The binder covers a patch of a DNA repair protein from Sphingomonadales where several β-strands lie between helices and loops. Leucine, valine and phenylalanine side chains share this surface with arginines and a histidine. The sequence shown may be a single domain of the protein.

Target sequence: MTSLLLEPAESGTARMLDGPAAAYRLFAGLSDAPRELAVFAYVDAAGTLLGLRHAPGEAVDSCAIPVRAVAGDALAFGACGLVMAHNHPSGDPTPSRGDREATRGLARALGPLGVRVIDHLVFARRGTTSFRALGWL

Starting minibinder, 71 residues: SEEKKEQALIILNLIAVIFEGDEKAQKLIEKTKKAVKAGDKEEARKAAKELIKYLREEKGFKLDFLLDLLN

Here is the predicted structure of the unmutated complex.
């Protein structure tokens, strides 16, 4: 009966991307990155973080997101959702046309695989932009 | 390279946020960050492997790509 008190089972298990605030908190450090960096956070249906991946941020802007690699990672993680984020060293958080097109293409490719692009966040010194808040996802 | 070093530190800070309630994870993260900042590639890779193993085995969290940033 007392064995439940010997192992704190939930230690480190509270890693949830269950809302915009959690995502902003997780990715806040991207605002300080001196070069473009993209991070892909893979989640299950509850929003539990299963893992991270990174890519050069230019891959997002140039429509060179490796869709096959992202799809492969999502399946390997057992993910049903993806939050992506990158930074703009310029200080301007406005998504480029390339960011928008690449994000739309990725969402279209992943949807049939049961993987939803939950949001795409752009971090910069002057602020943060959310694709979901803009209605682009 | 200096670019990969910067990226590794950013990723380690993100991981620290994810596991802020896990004292062992925090110790392994700080050990890895310290070695990266010191430019000690062998120590950084050793500490990162320990962190990656801990997170995989105890938390079900995959972070293997971190080693690519520490070459």
């Amino acid at each position: 009966m007392t064995s439940l008190l010997l192992e704190p089972a939930e230690s480190g298990t509270a890693r949830m991307l269950d809302g915009p605030a959690a995502a902003y908190r997780l990715f806040a450090g991207l605002s300080d990155a001196p070069r473009e960096l993209a991070v892909f956070a893979y989640v299950d249906a509850a929003g539990t973080l299963l893992g991270l991946r990174h890519a050069p941020g230019e891959a997002v802007d140039s429509c060179a997101i490796p869709v096959r690699a992202v799809a492969g990672d999502a399946l390997a993680f057992g993910a049903c959702g993806l939050v992506m984020a990158h930074n703009h060293p310029s200080g301007d958080p406005t998504p480029s046309r390339g960011d928008r097109e690449a994000t739309r293409g990725l969402a279209r490719a992943l949807g049939p695989l049961g993987v939803r692009v939950i949001d795409h966040l752009v971090f910069a010194r002057r602020g943060t932009t959310s694709f979901r808040a803009l209605g682009w996802l | 390279s200096e670019e990969k070093k910067e990226q590794a530190l950013i990723i380690l800070n993100l991981i620290a946020v994810i596991f802020e309630g896990d004292e062992k994870a925090q110790k392994l993260i700080e050990k890895t960050k310290k070695a990266v900042k010191a430019g000690d590639k062998e120590e950084a890779r050793k500490a990162a492997k320990e962190l990656i193993k801990y997170l995989r085995e105890e938390k079900g969290f995959k972070l293997d790509f971190l080693l690519d940033l520490l070459n």

Every effect on binding described here comes from a computed assessment of a modelled structure, and nothing has been measured in an experiment. Each design adds a mutation to the best design so far, called the reference, and is compared with it. The starting minibinder is the first reference.

## Design 1: F61M

Q: What does F61M, in a binder loop, do to predicted binding?

A: Predicted binding is weaker. A flexible methionine replaces the aromatic ring, but neither version can be placed reliably on the target, so there are no contacts to explain the difference. Phe61 stays.

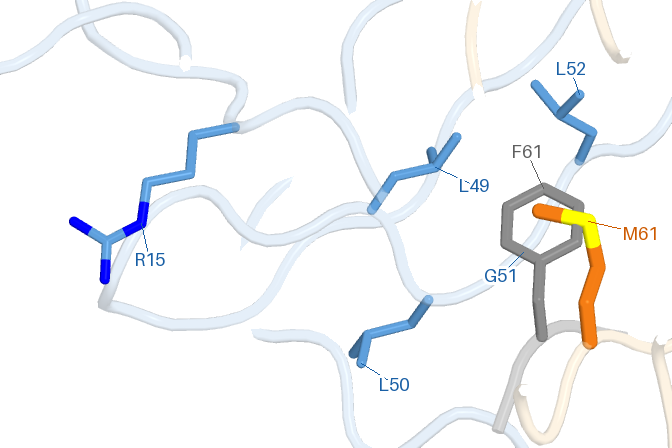
F61M, with the old side chain in gray, the new one in orange and target residues Arg15 and Leu49 to Leu52 in blue. Each close-up shows one of several predicted models, with close polar atoms joined by dashes; the description keeps to bonds found in a majority of the models.

## Design 2: D22L

Q: D22L swaps an acidic binder loop residue for a hydrophobic one. How does the design fare?

A: The mutation is expected to reduce affinity. The binder's position is uncertain with either aspartate or leucine, which leaves the cause open. The starting sequence remains the reference.

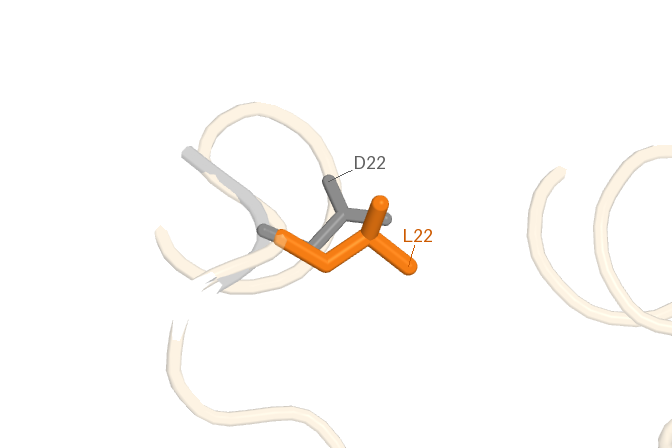
D22L, with no target residue near enough to be drawn.

## Design 3: I15T

Q: What follows when I15T puts a smaller, polar side chain in the binder's first helix?

A: Predicted binding is much stronger. The binder, previously without a reliable placement, now takes a defined position in which Thr15 only grazes target Leu52. So light a contact does not explain the gain, though the bulkier isoleucine may have kept the helix from settling against the target. I15T is carried forward.

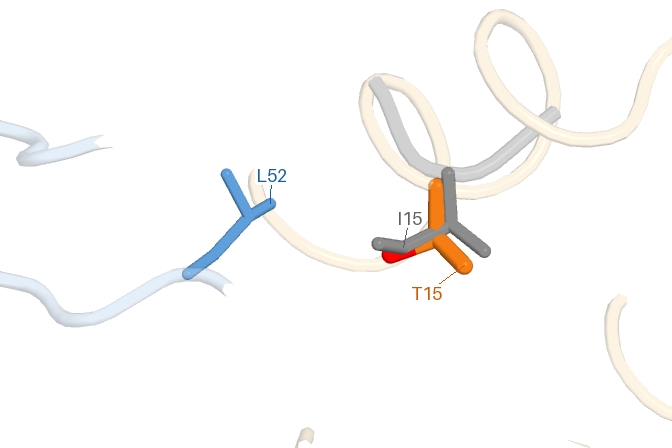
I15T beside target Leu52.

## Design 4: K62H

Q: How does K62H, in a binder loop, compare with the reference?

A: It is expected to enhance affinity. Like the lysine, His62 forms main-chain hydrogen bonds with the backbone of target Leu50 and Leu52 and rests against target Phe77. A hydrogen bond to the backbone of target Ala76 is lost. Elsewhere, binder Phe65 shifts from target Leu52 and His54 to Asp73, and binder Val17 loses contact with target Arg25.

A largely neutral ring may suit the neighbourhood of Phe77 better than a charged chain, although the other shifts could also matter. The reference becomes I15T/K62H.

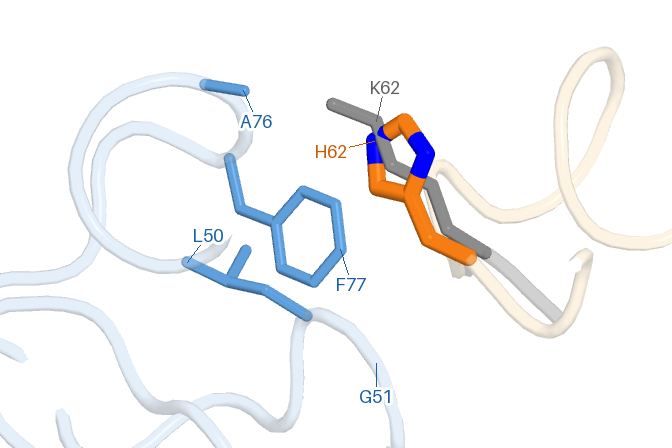
K62H with target Leu50, Gly51, Ala76 and Phe77.

## Design 5: F19Y

Q: F19Y adds a hydroxyl to a ring in the binder's first helix. What is the effect?

A: Predicted binding is far weaker. Phe19 lies against target Arg15, whereas the tyrosine variant has no dependable placement. Tyrosine can usually stack on arginine too, so the old contact does not explain the loss. Perhaps the hydroxyl lacks room or a partner here. Phe19 is retained.

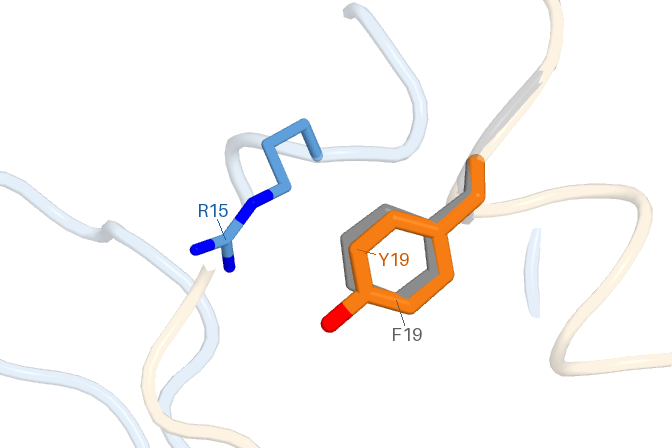
F19Y next to target Arg15.

## Design 6: E6Q

Q: What happens when E6Q removes a negative charge from the binder's first helix?

A: Predicted binding is essentially unchanged. Glu6 forms a salt bridge with target Arg35, while Gln6 leans on target Pro34 instead. Binder Glu3 picks up a salt bridge with Arg35, which plausibly compensates. The mutation is not adopted.

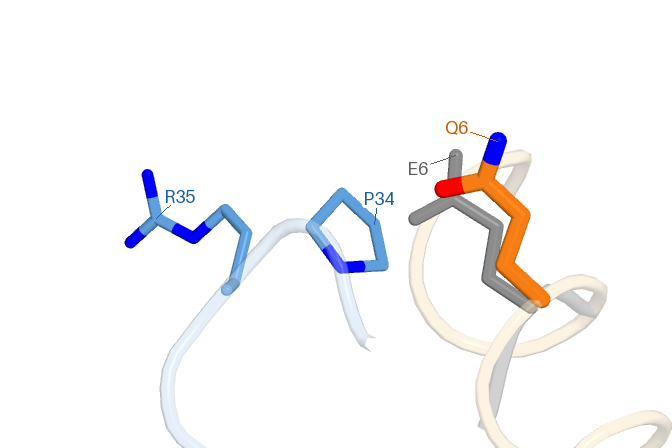
E6Q with target Pro34 and Arg35.

## Design 7: E6K

Q: And if E6K gives the same binder position a positive charge?

A: This is expected to reduce affinity. Lys6 also trades the salt bridge with target Arg35 for contact with Pro34, and binder Glu3 again steps in. Since the contacts match those of the glutamine variant, charge is the likely difference: lysine would be repelled by the nearby arginine. Glu6 stays.

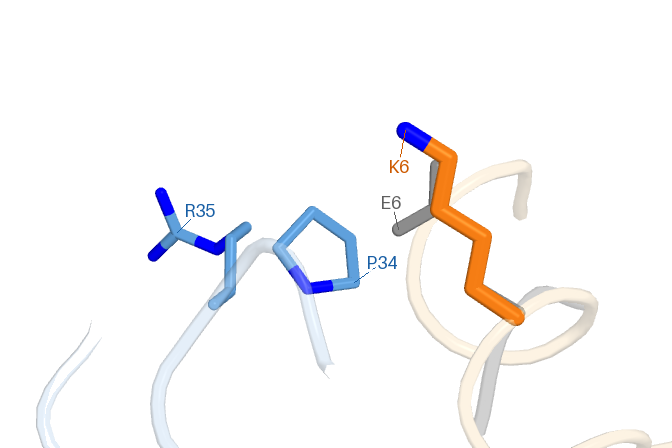
E6K near target Pro34 and Arg35.

## Design 8: L69T

Q: L69T places a threonine in the binder's fourth helix. How does predicted binding respond?

A: It is stronger. Leu69 simply sits against target His54, while Thr69 keeps that contact and adds a hydrogen bond to it. Binder Gln7 and Phe65 also come into contact with His54, and binder Ile11 meets target Val39. A small hydroxyl-bearing side chain probably suits the polar histidine ring and may let its neighbours draw closer. The reference is now I15T/K62H/L69T.

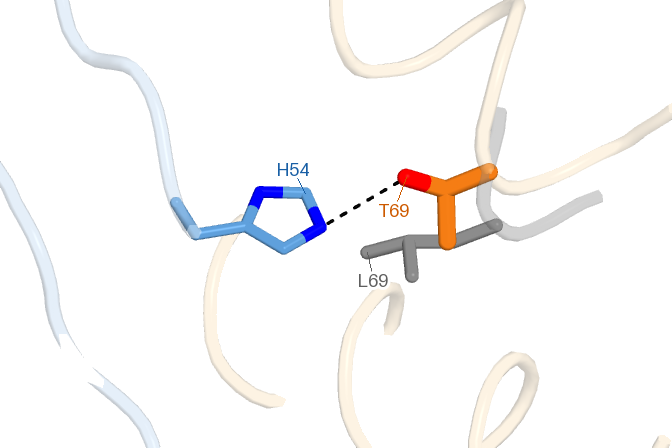
L69T beside target His54.

## Design 9: L14R

Q: What comes of introducing arginine into the binder's first helix with L14R?

A: Affinity is expected to fall sharply. Leu14 nestles among target Leu26, Phe27 and Val39, and with arginine the model no longer settles on a binding arrangement. A long, charged side chain would probably have to shed water in this hydrophobic cluster without gaining a partner for its charge. Leu14 is kept.

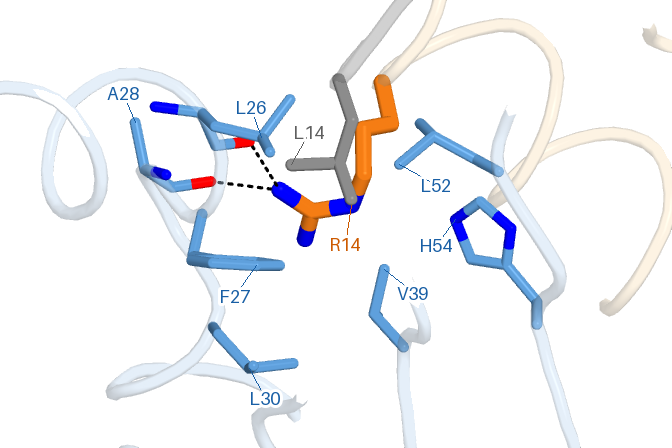
L14R among target residues including Leu26, Phe27, Leu30 and Val39.

## Design 10: H62D

Q: H62D puts aspartate in the binder loop. How does it compare with histidine?

A: Predicted binding is much weaker. His62 pairs its backbone with target Leu50 and Leu52 and touches Phe77, but the Asp62 variant cannot be positioned reliably. Both lysine and histidine reach that phenylalanine. A short carboxylate likely offers it little surface and is costly to hold beside nonpolar residues. His62 remains.

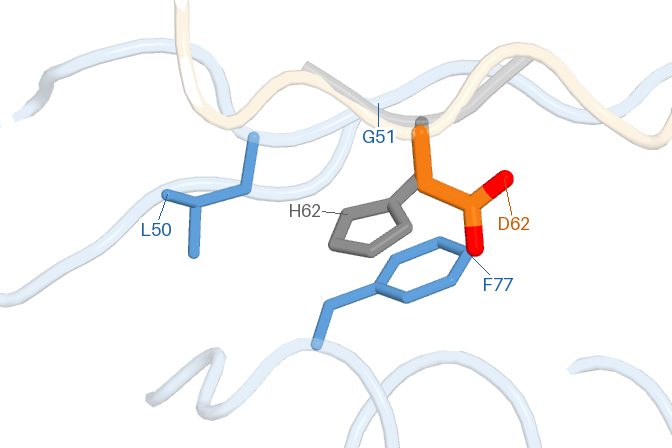
H62D with target Leu50, Gly51 and Phe77.

## Design 11: I18R

Q: What is the result of I18R in the binder's first helix?

A: The mutation is expected to reduce affinity greatly. Ile18 fits between target Arg15, Leu26, Leu49 and Leu52, and of these Arg18 retains only Leu49. The branched hydrocarbon appears to fill a leucine-lined space that arginine cannot, and the new charge may also repel Arg15. The reference is unchanged.

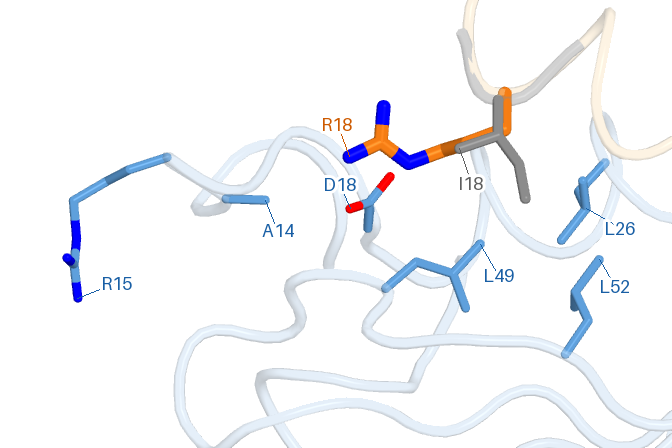
I18R amid target residues including Arg15, Leu26, Leu49 and Leu52.

## Design 12: F61N

Q: F61N exchanges a ring in the binder loop for a small amide. What happens?

A: Predicted binding becomes far weaker. In the reference, Phe61 lies along target Leu49, Leu50, Gly51 and Leu52. With Asn61 the binder sits differently, and the new residue only brushes target Leu52 and Arg53. Asparagine seems too small and polar to cover this nonpolar stretch, and it is not adopted.

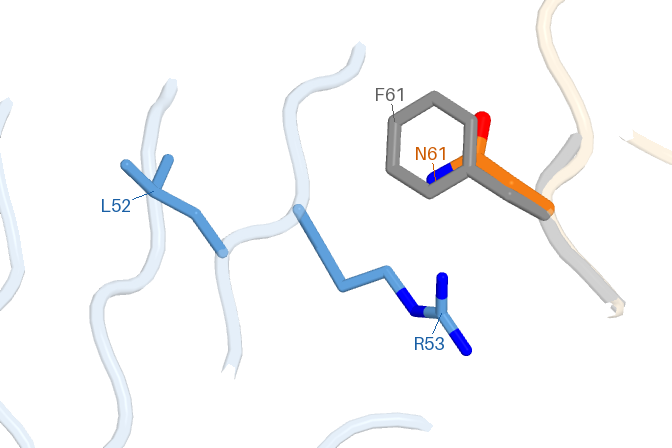
F61N with target Leu52 and Arg53.

## Design 13: F61Y

Q: How does the binder fare with F61Y, which keeps the ring and adds a hydroxyl?

A: A large drop in affinity is predicted. Phenylalanine's fit along target Leu49 to Leu52 gives way to an uncertain placement of the whole binder. An aromatic ring alone is apparently not enough, and the site may be too snug or too nonpolar for a hydroxyl at its tip. Phe61 stays.

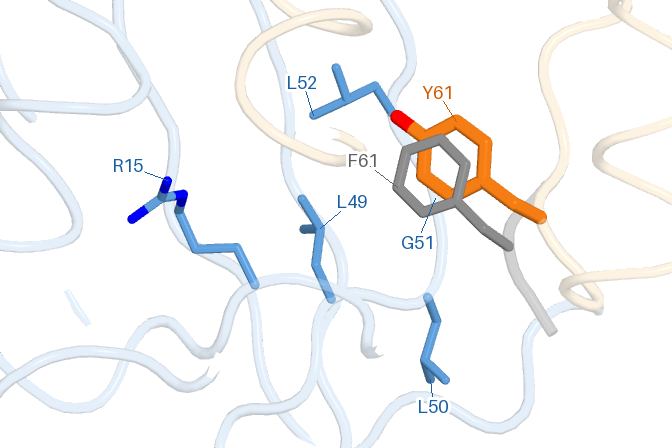
F61Y beside target Arg15 and Leu49 to Leu52.

## Design 14: E6K

Q: What does E6K do in a binder that now carries L69T?

A: Predicted binding is again weaker. The salt bridge from Glu6 to target Arg35 is replaced by contact between Lys6 and target Pro34. Along the helix, binder Gln7, Ile11 and Leu14 lose touch with target His54, Val39 and Phe27, respectively, while binder Glu20 gains a salt bridge with target Arg25. Repulsion near Arg35 may loosen the helix by more than the new pairing repays. Glu6 is retained.

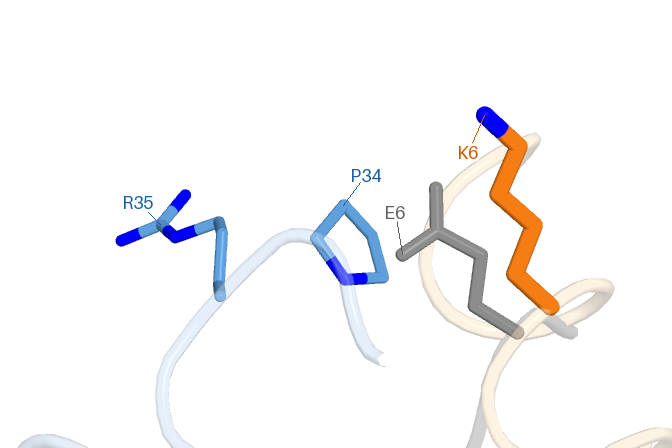
E6K alongside target Pro34 and Arg35.

## Design 15: F61K

Q: F61K brings a long, positively charged side chain into the binder loop. What is the outcome?

A: It is expected to reduce affinity severely. Where Phe61 covers target Leu49 to Leu52, the lysine variant yields no trustworthy arrangement. Lysine lacks a flat face, and its charge is probably unwelcome near the leucines and target Arg15. Together with the methionine, asparagine and tyrosine results, this suggests a need for both ring shape and nonpolar character. The reference keeps Phe61.

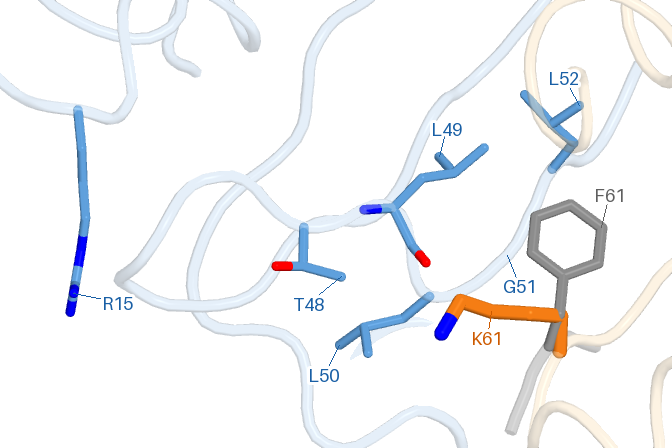
F61K with target Arg15 and Thr48 to Leu52.

## Design 16: Q7A

Q: What changes when Q7A trims a side chain in the binder's first helix to a methyl group?

A: Predicted binding stays about the same. Gln7 rests on target Leu37 and His54, which Ala7 only just reaches. Either those contacts contribute little, or alanine's strong preference for helices offsets their loss. Gln7 remains in the reference.

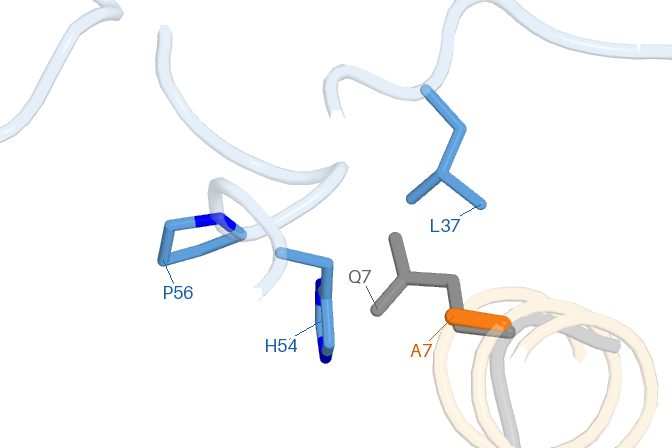
Q7A near target Leu37, His54 and Pro56.

## Design 17: I11F

Q: I11F enlarges a hydrophobic residue in the binder's first helix. How does the design compare?

A: Its predicted binding is much weaker. Ile11 contacts target Val39 and His54, but with phenylalanine the binder's position becomes unreliable. Both side chains are nonpolar, so size and shape are the likely issue: the rigid ring may prop the helix away from the target's strands. Ile11 is kept.

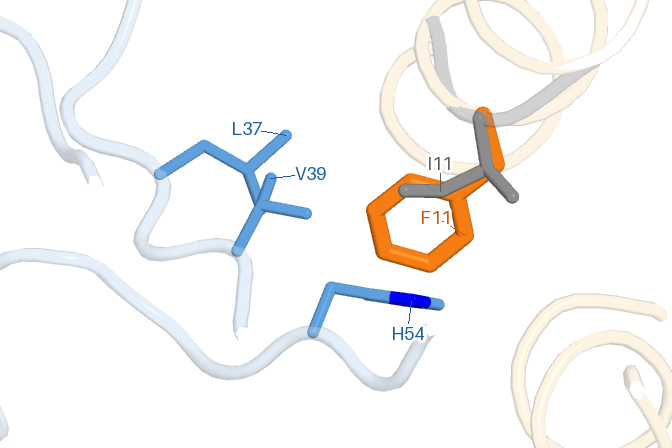
I11F with target Leu37, Val39 and His54.

## Design 18: Q7N

Q: What is the effect of Q7N, which shortens the binder's amide side chain by one carbon?

A: A steep loss of affinity is expected. Gln7 touches target Leu37 and His54, whereas the asparagine variant has no well-defined placement. Because alanine is tolerated, shorter reach alone cannot account for this. Asparagine is a poor helix former and holds its polar group close to the backbone, so it may disturb the helix. The mutation is dropped.

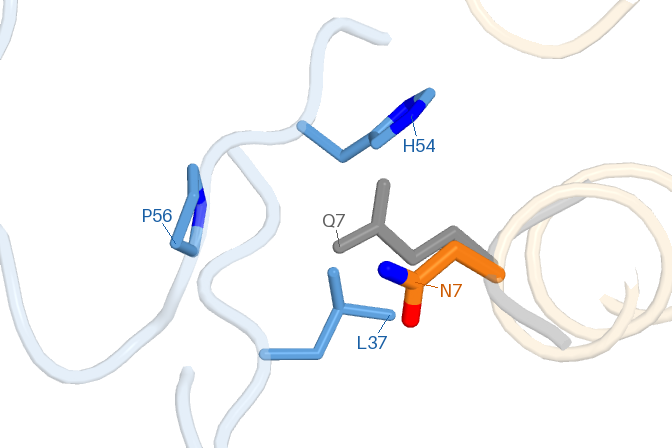
Q7N beside target Leu37, His54 and Pro56.

## Design 19: I10T

Q: I10T replaces an isoleucine in the binder's first helix with threonine. What follows?

A: Predicted binding is far weaker. Ile10 lies against target Leu37, and the Thr10 variant cannot be placed with any certainty. Threonine probably supplies too little nonpolar surface here and may also make the helix less stable. The same exchange has the opposite effect at binder position 15, which shows how much the surroundings matter. Ile10 stays.

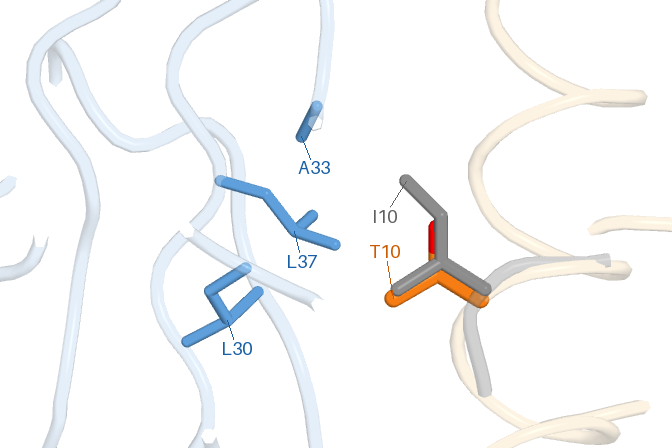
I10T with target Leu30, Ala33 and Leu37.

## What this target wants from a binder

The best design overall is I15T/K62H/L69T. Its predicted binding is far stronger than that of the starting minibinder, and its interface is modelled with confidence.

Final sequence: SEEKKEQALIILNLTAVIFEGDEKAQKLIEKTKKAVKAGDKEEARKAAKELIKYLREEKGFHLDFLLDTLN

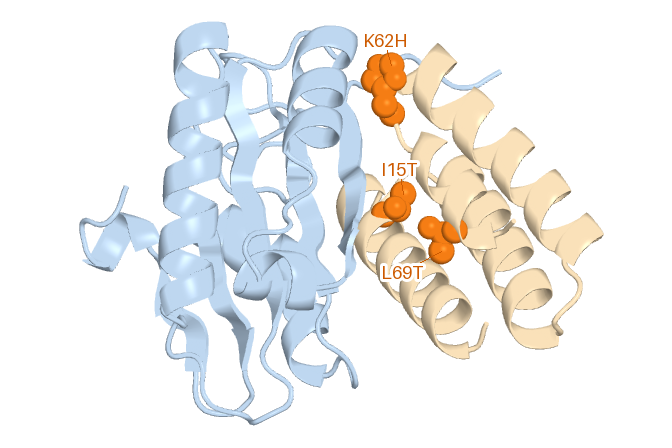
The whole final complex, with the target in pale blue, the binder in pale orange and side chains that differ from the start as orange spheres.

The predictions favor a binder whose first helix presents a closely fitted nonpolar face. Binder Ile10, Ile11, Leu14 and Ile18 supply aliphatic side chains to a surface that includes target Leu26, Phe27, Leu37, Val39, Leu49 and Leu52, while binder Phe19 meets target Arg15. At position 15 of this helix, threonine is preferred to isoleucine.

In the binder loop, the predictions favor phenylalanine at position 61, lying along target Leu49 to Leu52, and histidine at 62, which pairs with the target's backbone and touches its Phe77. Threonine at binder position 69 offers a hydrogen bond to target His54. There is some freedom at binder position 6, which accepts glutamate or glutamine, and at 7, which accepts glutamine or alanine.

The binder changes that the predictions disfavor are arginine at 14 or 18, lysine at 6 near target Arg35, aspartate at 62, asparagine at 7, threonine at 10, a bulky ring at 11 and, for unclear reasons, leucine at 22. They also favor leaving Phe19 and Phe61 as they are, since even an added hydroxyl on either ring is expected to reduce affinity greatly.